Tuning a minibinder against indole-3-glycerol phosphate synthase

The target is indole-3-glycerol phosphate synthase from Sulfurisphaera tokodaii, an enzyme of tryptophan biosynthesis.

Target sequence: MPRYLEGWLADVVKISLNRERINKVRERPIYLLSKFIKSTIDKNAIIAEFKRKSPSGLNENRDLEEYVKFMEENGAIGISVLTEEKYFGGSYSDLENAAKIVKIPILMKDFIVTEKQIDTAFNLGADAILLIVKILTERELINLYEYARNLGLEAIVEVTDENDLKIALMYDFNIIGVNARNLSSLEVNIRNARKILEMIPNDRIKIAESGIKNKEDIIELKKYGADAFLIGTTLMKDPNKIKELI

Starting binder, 68 residues: MTRYERLFERIPRRYARNPNPRDRAELRALLDSMDADEFREFAKFYNAFRAARRRGIDFRGFLRLYRR

Predicted starting complex, target first:
């Protein structure tokens, strides 16, 4: 059972617990996100996110195929696809379509609380999944992590504060995501994200999430230890911005 | 010596990469008891310790250097 939650987050977890497994044979090789991040030397490692809407008020109607092609062509080293339907306007179809188009790692960005969701991520061609410390018990986090790894997927273990990080540091999670957005208040606090990044050992891959608007933000987050940058709203509003961020 | 220095002195090998479940539970209890300032200091220590381990410096050598 996931942690006790309130508000929109409780609702999305409830929906996720009942979401059906998609039965399809994977037809795409696995592209390891860690490998793409580590091999990025002469540019910023940008994971471009496709996201139609969000609880914080984003509402962008944009063609998925055009967007992911453009991002791959302009130097993104990964694609993040929201698959949560109610609050983010995503779908499993979006993931499947992105997987047919790009040959860079794809993150299924969702609220994973079941093995069925991980099976769906694998079956539809994702290369990485998201595990959110804030919504999972420690046992669930470890069990879902191992389940994903046994399928050959990578997992981004997402932390938002020091308490989340205390849990994540106890295990050998290779990729740590630091989310600058508070999941309850929806407020973005880049200063707090920098403090958290600084406390993660340098032998982990560190992804900065949320609130990245310009190259100056990237330079600052790199200074605090970020290895890669997951960017949604800024790129959904203006895809050409990736040319400045790279 | 700090509480985490004492713990790592006793079982330094076990906290380097993948501690066993019992050692993990002991580390968890210690971390849960830390306030924000102590956790910050622990994070600095832990990062330095992992860096020293990658360079082949043993715990006693590391601790001598770190206490400077």
């Amino acid at each position: 059972m996931p942690r006790y939650l309130e508000g929109w987050l409780a609702d999305v977890v409830k929906i996720s617990l009942n979401r059906e497994r998609i039965n399809k044979v994977r037809e795409r090789p696995i592209y390891l996100l860690s490998k793409f991040i580590k091999s990025t030397i002469d540019k910023n490692a940008i994971i471009a996110e496709f996201k139609r809407k969000s609880p914080s008020g984003l509402n962008e109607n944009r063609d998925l195929e055009e967007y992911v092609k453009f991002m791959e062509e302009n130097g993104a080293i990964g694609i993040s696809v929201l698959t949560e339907e109610k609050y983010f306007g995503g779908s499993y179809s979006d993931l499947e379509n992105a997987a047919k188009i790009v040959k860079i790692p794809i993150l299924m960005k969702d609220f994973i609380v079941t093995e069925k969701q991980i099976d769906t991520a694998f079956n539809l061609g994702a290369d990485a999944i998201l595990l959110i410390v804030k919504i999972l018990t420690e046992r669930e986090l470890i069990n879902l992590y191992e389940y994903a790894r046994n399928l050959g997927l990578e997992a981004i273990v997402e932390v938002t504060d020091e308490n989340d990080l205390k849990i994540a540091l106890m295990y050998d999670f290779n990729i740590i995501g630091v989310n600058a957005r508070n999941l309850s208040s929806l407020e973005v606090n880049i200063r707090n994200a920098r403090k958290i990044l600084e406390m993660i050992p340098n032998d982990r891959i560190k992804i900065a999430e949320s609130g990245i608007k310009n190259k100056e933000d990237i330079i600052e987050l790199k200074k605090y230890g970020a290895d890669a940058f997951l960017i949604g709203t800024t790129l959904m509003k203006d895809p050409n911005k990736i040319k400045e961020l790279i | 010596m700090t509480r985490y220095e004492r713990l790592f002195e006793r079982i330094p090998r076990r906290y380097a990469r993948n501690p066993n479940p019992r050692d993990r539970a002991e580390l968890r209890a210690l971390l849960d008891s830390m306030d924000a300032d102590e956790f910050r200091e622990f994070a600095k220590f832990y990062n330095a310790f992992r860096a020293a381990r990658r360079r082949g410096i043993d715990f006693r050598g590391f601790l001598r250097l770190y206490r400077r």

The site centres on a nonpolar helical patch formed by the target's L165, L169, M170 and M199. Charged residues, including E138, E162 and K166, border it, as does a loop running from I200 to R204. The binder meets this surface with its second and third helices. All structures and outcomes here come from computation, so each verdict reflects a predicted interface and not a measured affinity.

1. Candidate M34L changes a binder loop methionine whose backbone hydrogen-bonds to target K166. Per the model, M34L probably impairs recognition of the target, and it is dropped. The backbone bond survives, while binder R14, Y15 and R17 gain contacts and R50 stops resting against target D203. Branched leucine may suit the loop less well than flexible methionine, though the contacts give no clear cause.

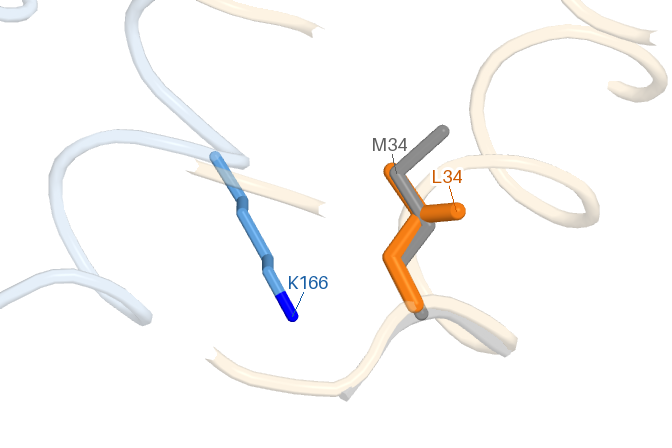
M34L beside target K166, with the old side chain gray, the new one orange and target residues blue. The close-ups each come from a single predicted structure, whose polar contacts are dashed; the text goes by what most predictions agree on, which may be fewer bonds.

2. Candidate N47R replaces a third-helix asparagine that lies against target P201 and hydrogen-bonds to the backbone of N202. The change is predicted to be neutral for binding and is not kept. Arginine bonds to the target's E198 backbone instead and lies along E198 through P201. Binder Y15 gains contacts, but R54 loses its salt bridge to target D203, so gains and losses may cancel.

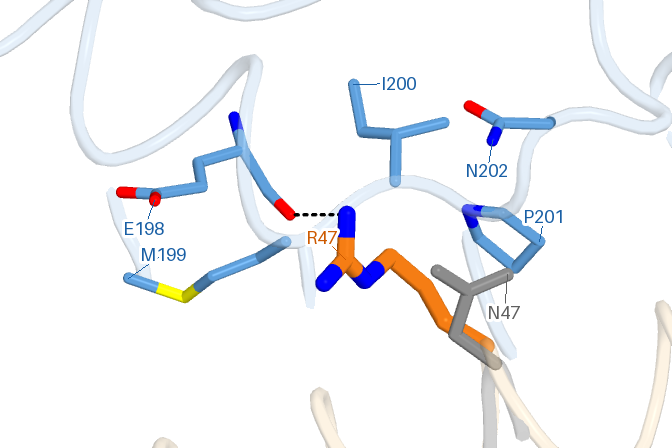
N47R with target E198, M199, I200, P201 and N202.

3. Candidate R50Y removes a third-helix arginine that touches target P201, forms a salt bridge with D203 and sits near the like-charged R204. For R50Y, modelled binding is steady, so the starting design stays. The binder shifts: tyrosine meets target N202 and D203, binder R17 pairs with target D172, and binder R54 leaves D203. The new pairing and relief of repulsion may offset the lost salt bridges.

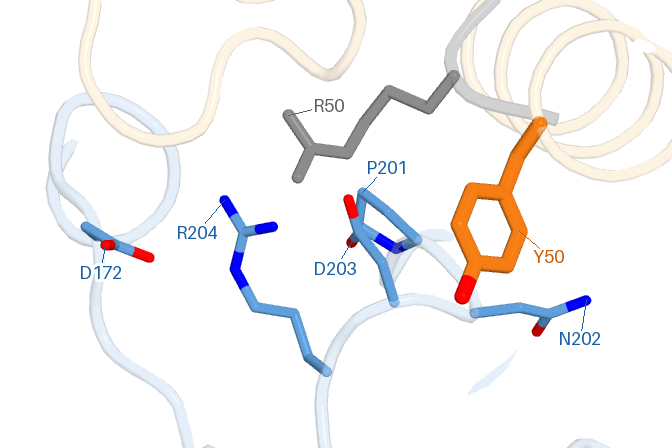
R50Y with target D172, P201, N202, D203 and R204.

4. Candidate N47K returns to the asparagine that contacts target P201 and the N202 backbone. Scoring places its predicted binding above the best design so far, and N47K is carried forward. Lysine hydrogen-bonds to the target's E198 backbone and lies against I200 and P201, while binder R40 gains contact with target E162. Its amine plausibly suits a carbonyl near a helix end. Yet arginine reaches the same backbone without benefit, and both cost binder R54 its salt bridge, so lysine's slimmer shape may matter.

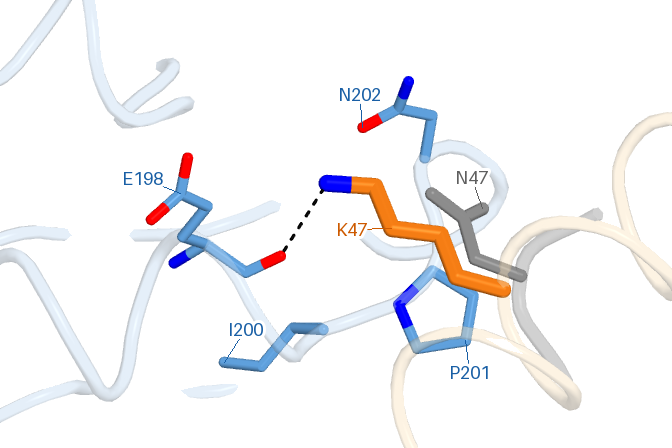
N47K with target E198, I200, P201 and N202.

5. Candidate L27M/R55A alters a second-helix leucine resting on target M170 and a third-helix arginine with no lasting target contact. The pair is expected to leave binding as is, and neither mutation is kept. Binder M27 only grazes M170, and A55 stays out of contact, suggesting that close packing at position 27 is dispensable.

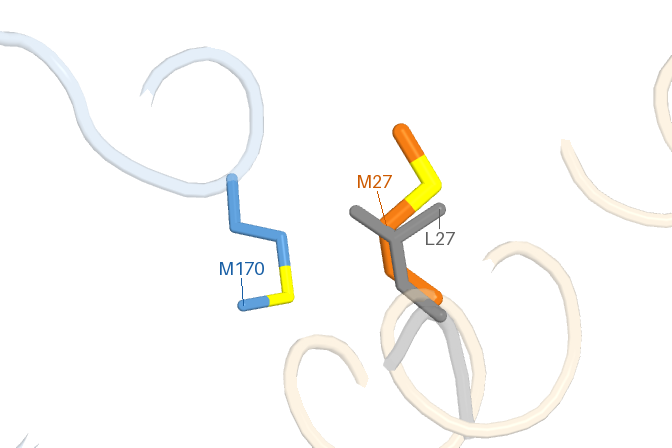
L27M beside target M170.

6. Candidate L27E puts a charge in place of that same leucine on target M170. Per the model, it probably leaves recognition intact, and it is not adopted. Glutamate still leans on M170, perhaps through its methylene groups. Binder R24 trades one hydrogen bond for another, Y46 gains one, and R40 loses its salt bridge to target E162, changes that may balance.

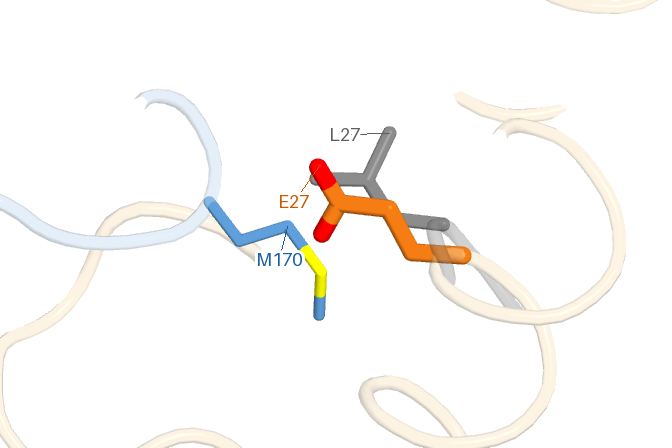
L27E beside target M170.

7. Candidate F39K/R54S changes two third-helix residues: F39 nestles among target E162, L165, K166, L169 and M199, and R54 touches target D203. The change is predicted to hurt binding severely and is discarded. The binder can no longer be placed reliably, so its new contacts are unknown. Putting a charge into a largely nonpolar pocket is the likely cause, although R54S may contribute.

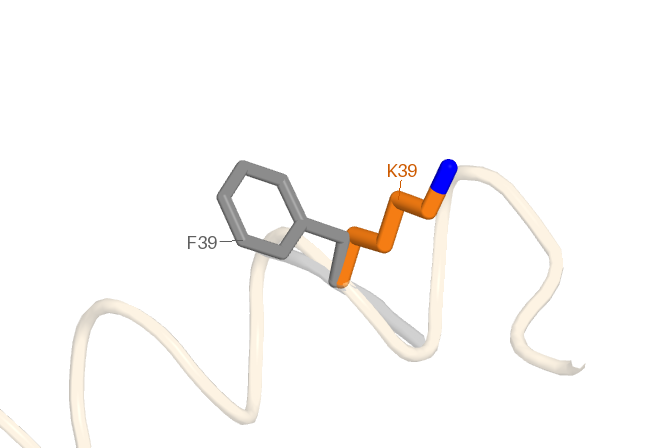
F39K, with the old binder laid onto the new pose and no target residue close enough to draw.

8. Candidate R67H replaces a fourth-helix arginine that makes no persistent contact with the target. For R67H, computed binding is higher, and the mutation joins N47K. Histidine makes no persistent contact either, so the contacts do not explain the gain.

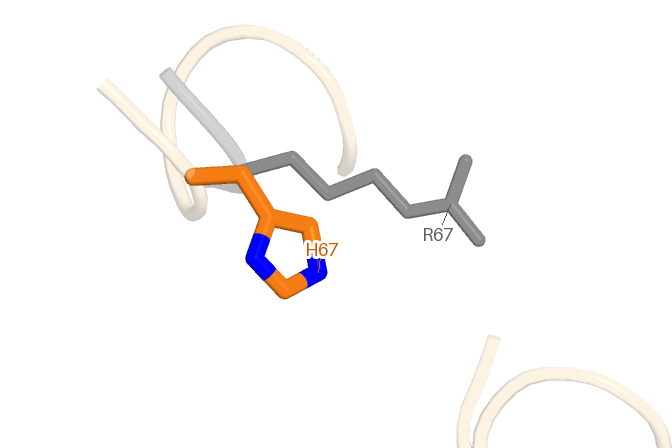
R67H, with no target residue close enough to draw.

9. Candidate E26L/A36S changes second-helix E26, which is off the interface, and third-helix A36, which just brushes target E162. Scoring places its predicted binding slightly above the best design so far, and both mutations are carried forward. Binder S36 hydrogen-bonds to E162, R40 loses its packing against that residue, and L26 remains off the interface. A small hydroxyl donor suits a nearby carboxylate and may explain the gain, but neither mutation is tested alone.

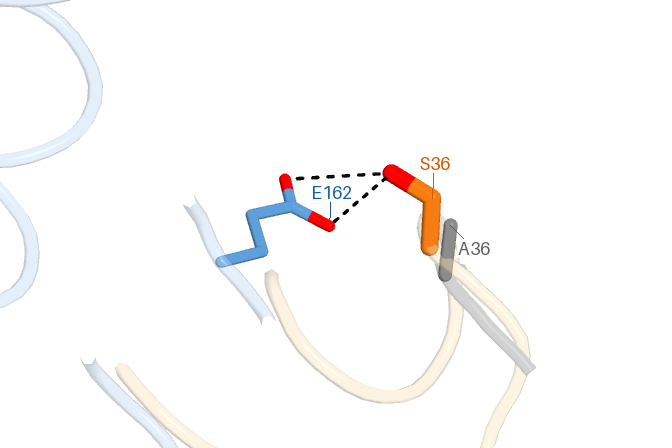
A36S beside target E162.

10. Candidate F49W enlarges a third-helix aromatic residue that does not engage the target. It is expected to leave binding as is and is set aside. Tryptophan does not engage it either. Binder Y15 gains contacts with target L169 and M170 while binder L27 loses M170, apparently to no net effect.

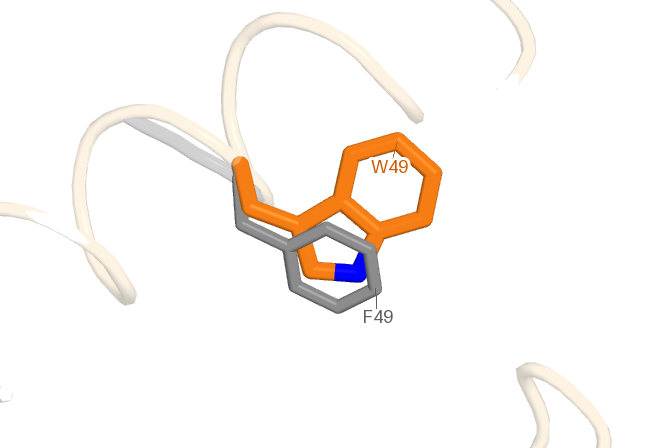
F49W, with no target residue near enough to show.

11. Candidate Y4W swaps a first-helix tyrosine lying outside the interface. Per the model, it probably leaves recognition intact, and tyrosine stays. Tryptophan also lies outside, which may explain the tolerance. New contacts from binder R28 to target Y171 and from binder R40 to target E162 bring no evident benefit.

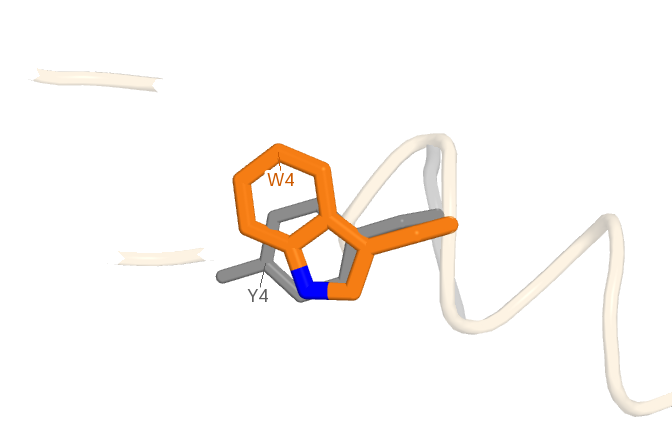
Y4W, with no target residue within drawing range.

12. Candidate R60E reverses a fourth-helix charge that has no regular partner on the target. The change is predicted to be neutral for binding and is not kept. Glutamate finds no partner either. Binder Y15 again hydrogen-bonds to the backbone of target L169 and M170, and again without improvement, so these bonds seem to add little.

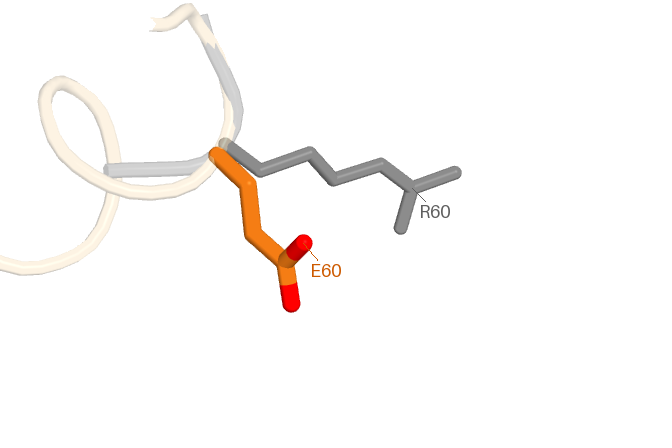
R60E, with no target residue close enough to draw.

13. Candidate A16R lengthens a loop alanine that grazes target D172. For A16R, modelled binding is steady, and alanine stays. Despite its opposite charge, arginine also only grazes D172, perhaps because it is poorly placed for a salt bridge. Binder P19 and R28 gain contacts with target Y171, while binder R17 comes near the like-charged target R149.

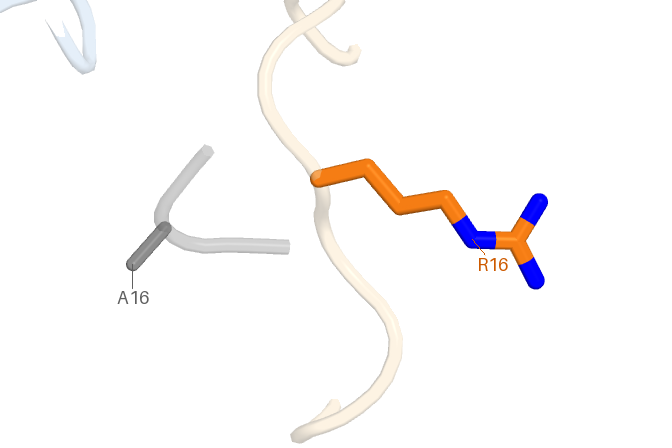
A16R, with the old binder laid onto the new pose and no target residue near enough to show.

14. Candidate A16M gives the same alanine, at the fringe of target D172, a long nonpolar replacement. Scoring places its predicted binding level with the best design so far, which is retained. Methionine hardly meets D172, though binder R28 gains contacts with target E138 and Y171. Position 16 appears too peripheral for these side chains to matter.

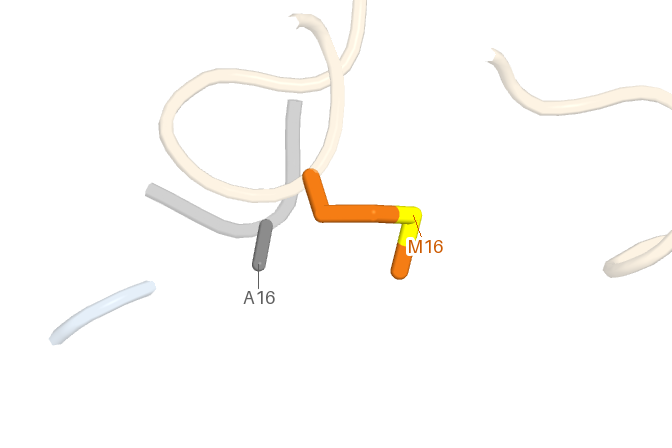
A16M, with no target residue within drawing range.

15. Candidate R17Y/F39A replaces a loop arginine lying against target D172 and the phenylalanine seated among target E162, L165, K166, L169 and M199. The pair is expected to weaken binding greatly and is discarded. No dependable bound arrangement emerges. Alanine probably leaves the pocket unfilled, which fits the earlier loss with lysine if the ring itself is needed, but a share for R17Y cannot be excluded.

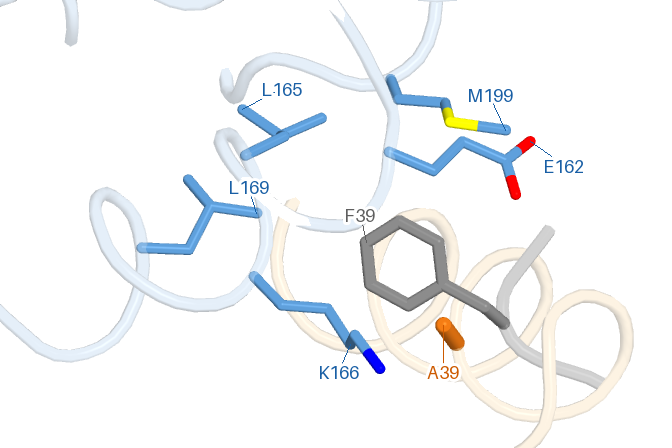
F39A with target E162, L165, K166, L169 and M199.

16. Candidate R10E/M34L reverses a first-helix charge outside the interface and revisits the methionine whose backbone bonds to target K166. Per the model, the pair probably impairs recognition, and it is dropped. Binder E10 stays out of contact, L34 keeps the backbone bond, and Y15 gains a bond to the target's M170 backbone. Since M34L also fares worse alone, it is the likelier cause, though the contacts do not show why.

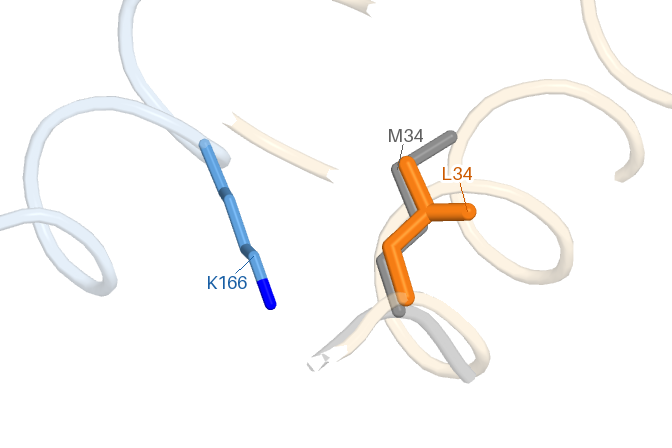
M34L beside target K166.

The best design overall carries E26L/A36S/N47K/R67H. Its predicted binding is far better than that of the start, and its interface is modelled with moderate confidence.

Final sequence: MTRYERLFERIPRRYARNPNPRDRALLRALLDSMDSDEFREFAKFYKAFRAARRRGIDFRGFLRLYHR

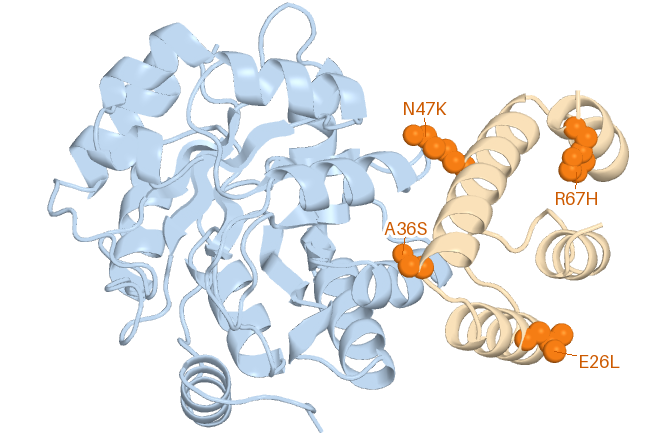
The final complex, with the target pale blue, the binder pale orange and side chains that differ from the start as orange spheres.

The predictions favor a binder that seats a large nonpolar ring, F39, against target L165, L169 and M199. Binder A43 and Y46 extend that packing, while R24, L27, R28 and L31 cover target M170, with position 27 tolerating methionine or glutamate. The backbones of binder L31 and M34 hold target K166, and methionine is preferred to leucine at position 34.

Around this core, the predictions favor lysine at 47, reaching the target's E198 backbone, and more tentatively serine at 36 beside target E162, seen only together with leucine at 26. Binder arginines 28, 40 and 50 pair with the target's acidic rim, although tyrosine serves about as well at 50. Histidine at 67 is favored for reasons the contacts do not reveal. The changes to avoid are M34L and making position 39 small or charged, bearing in mind that both F39 mutations come with a second change. Longer side chains at position 16 and extra hydrogen bonds from binder Y15 bring no predicted advantage.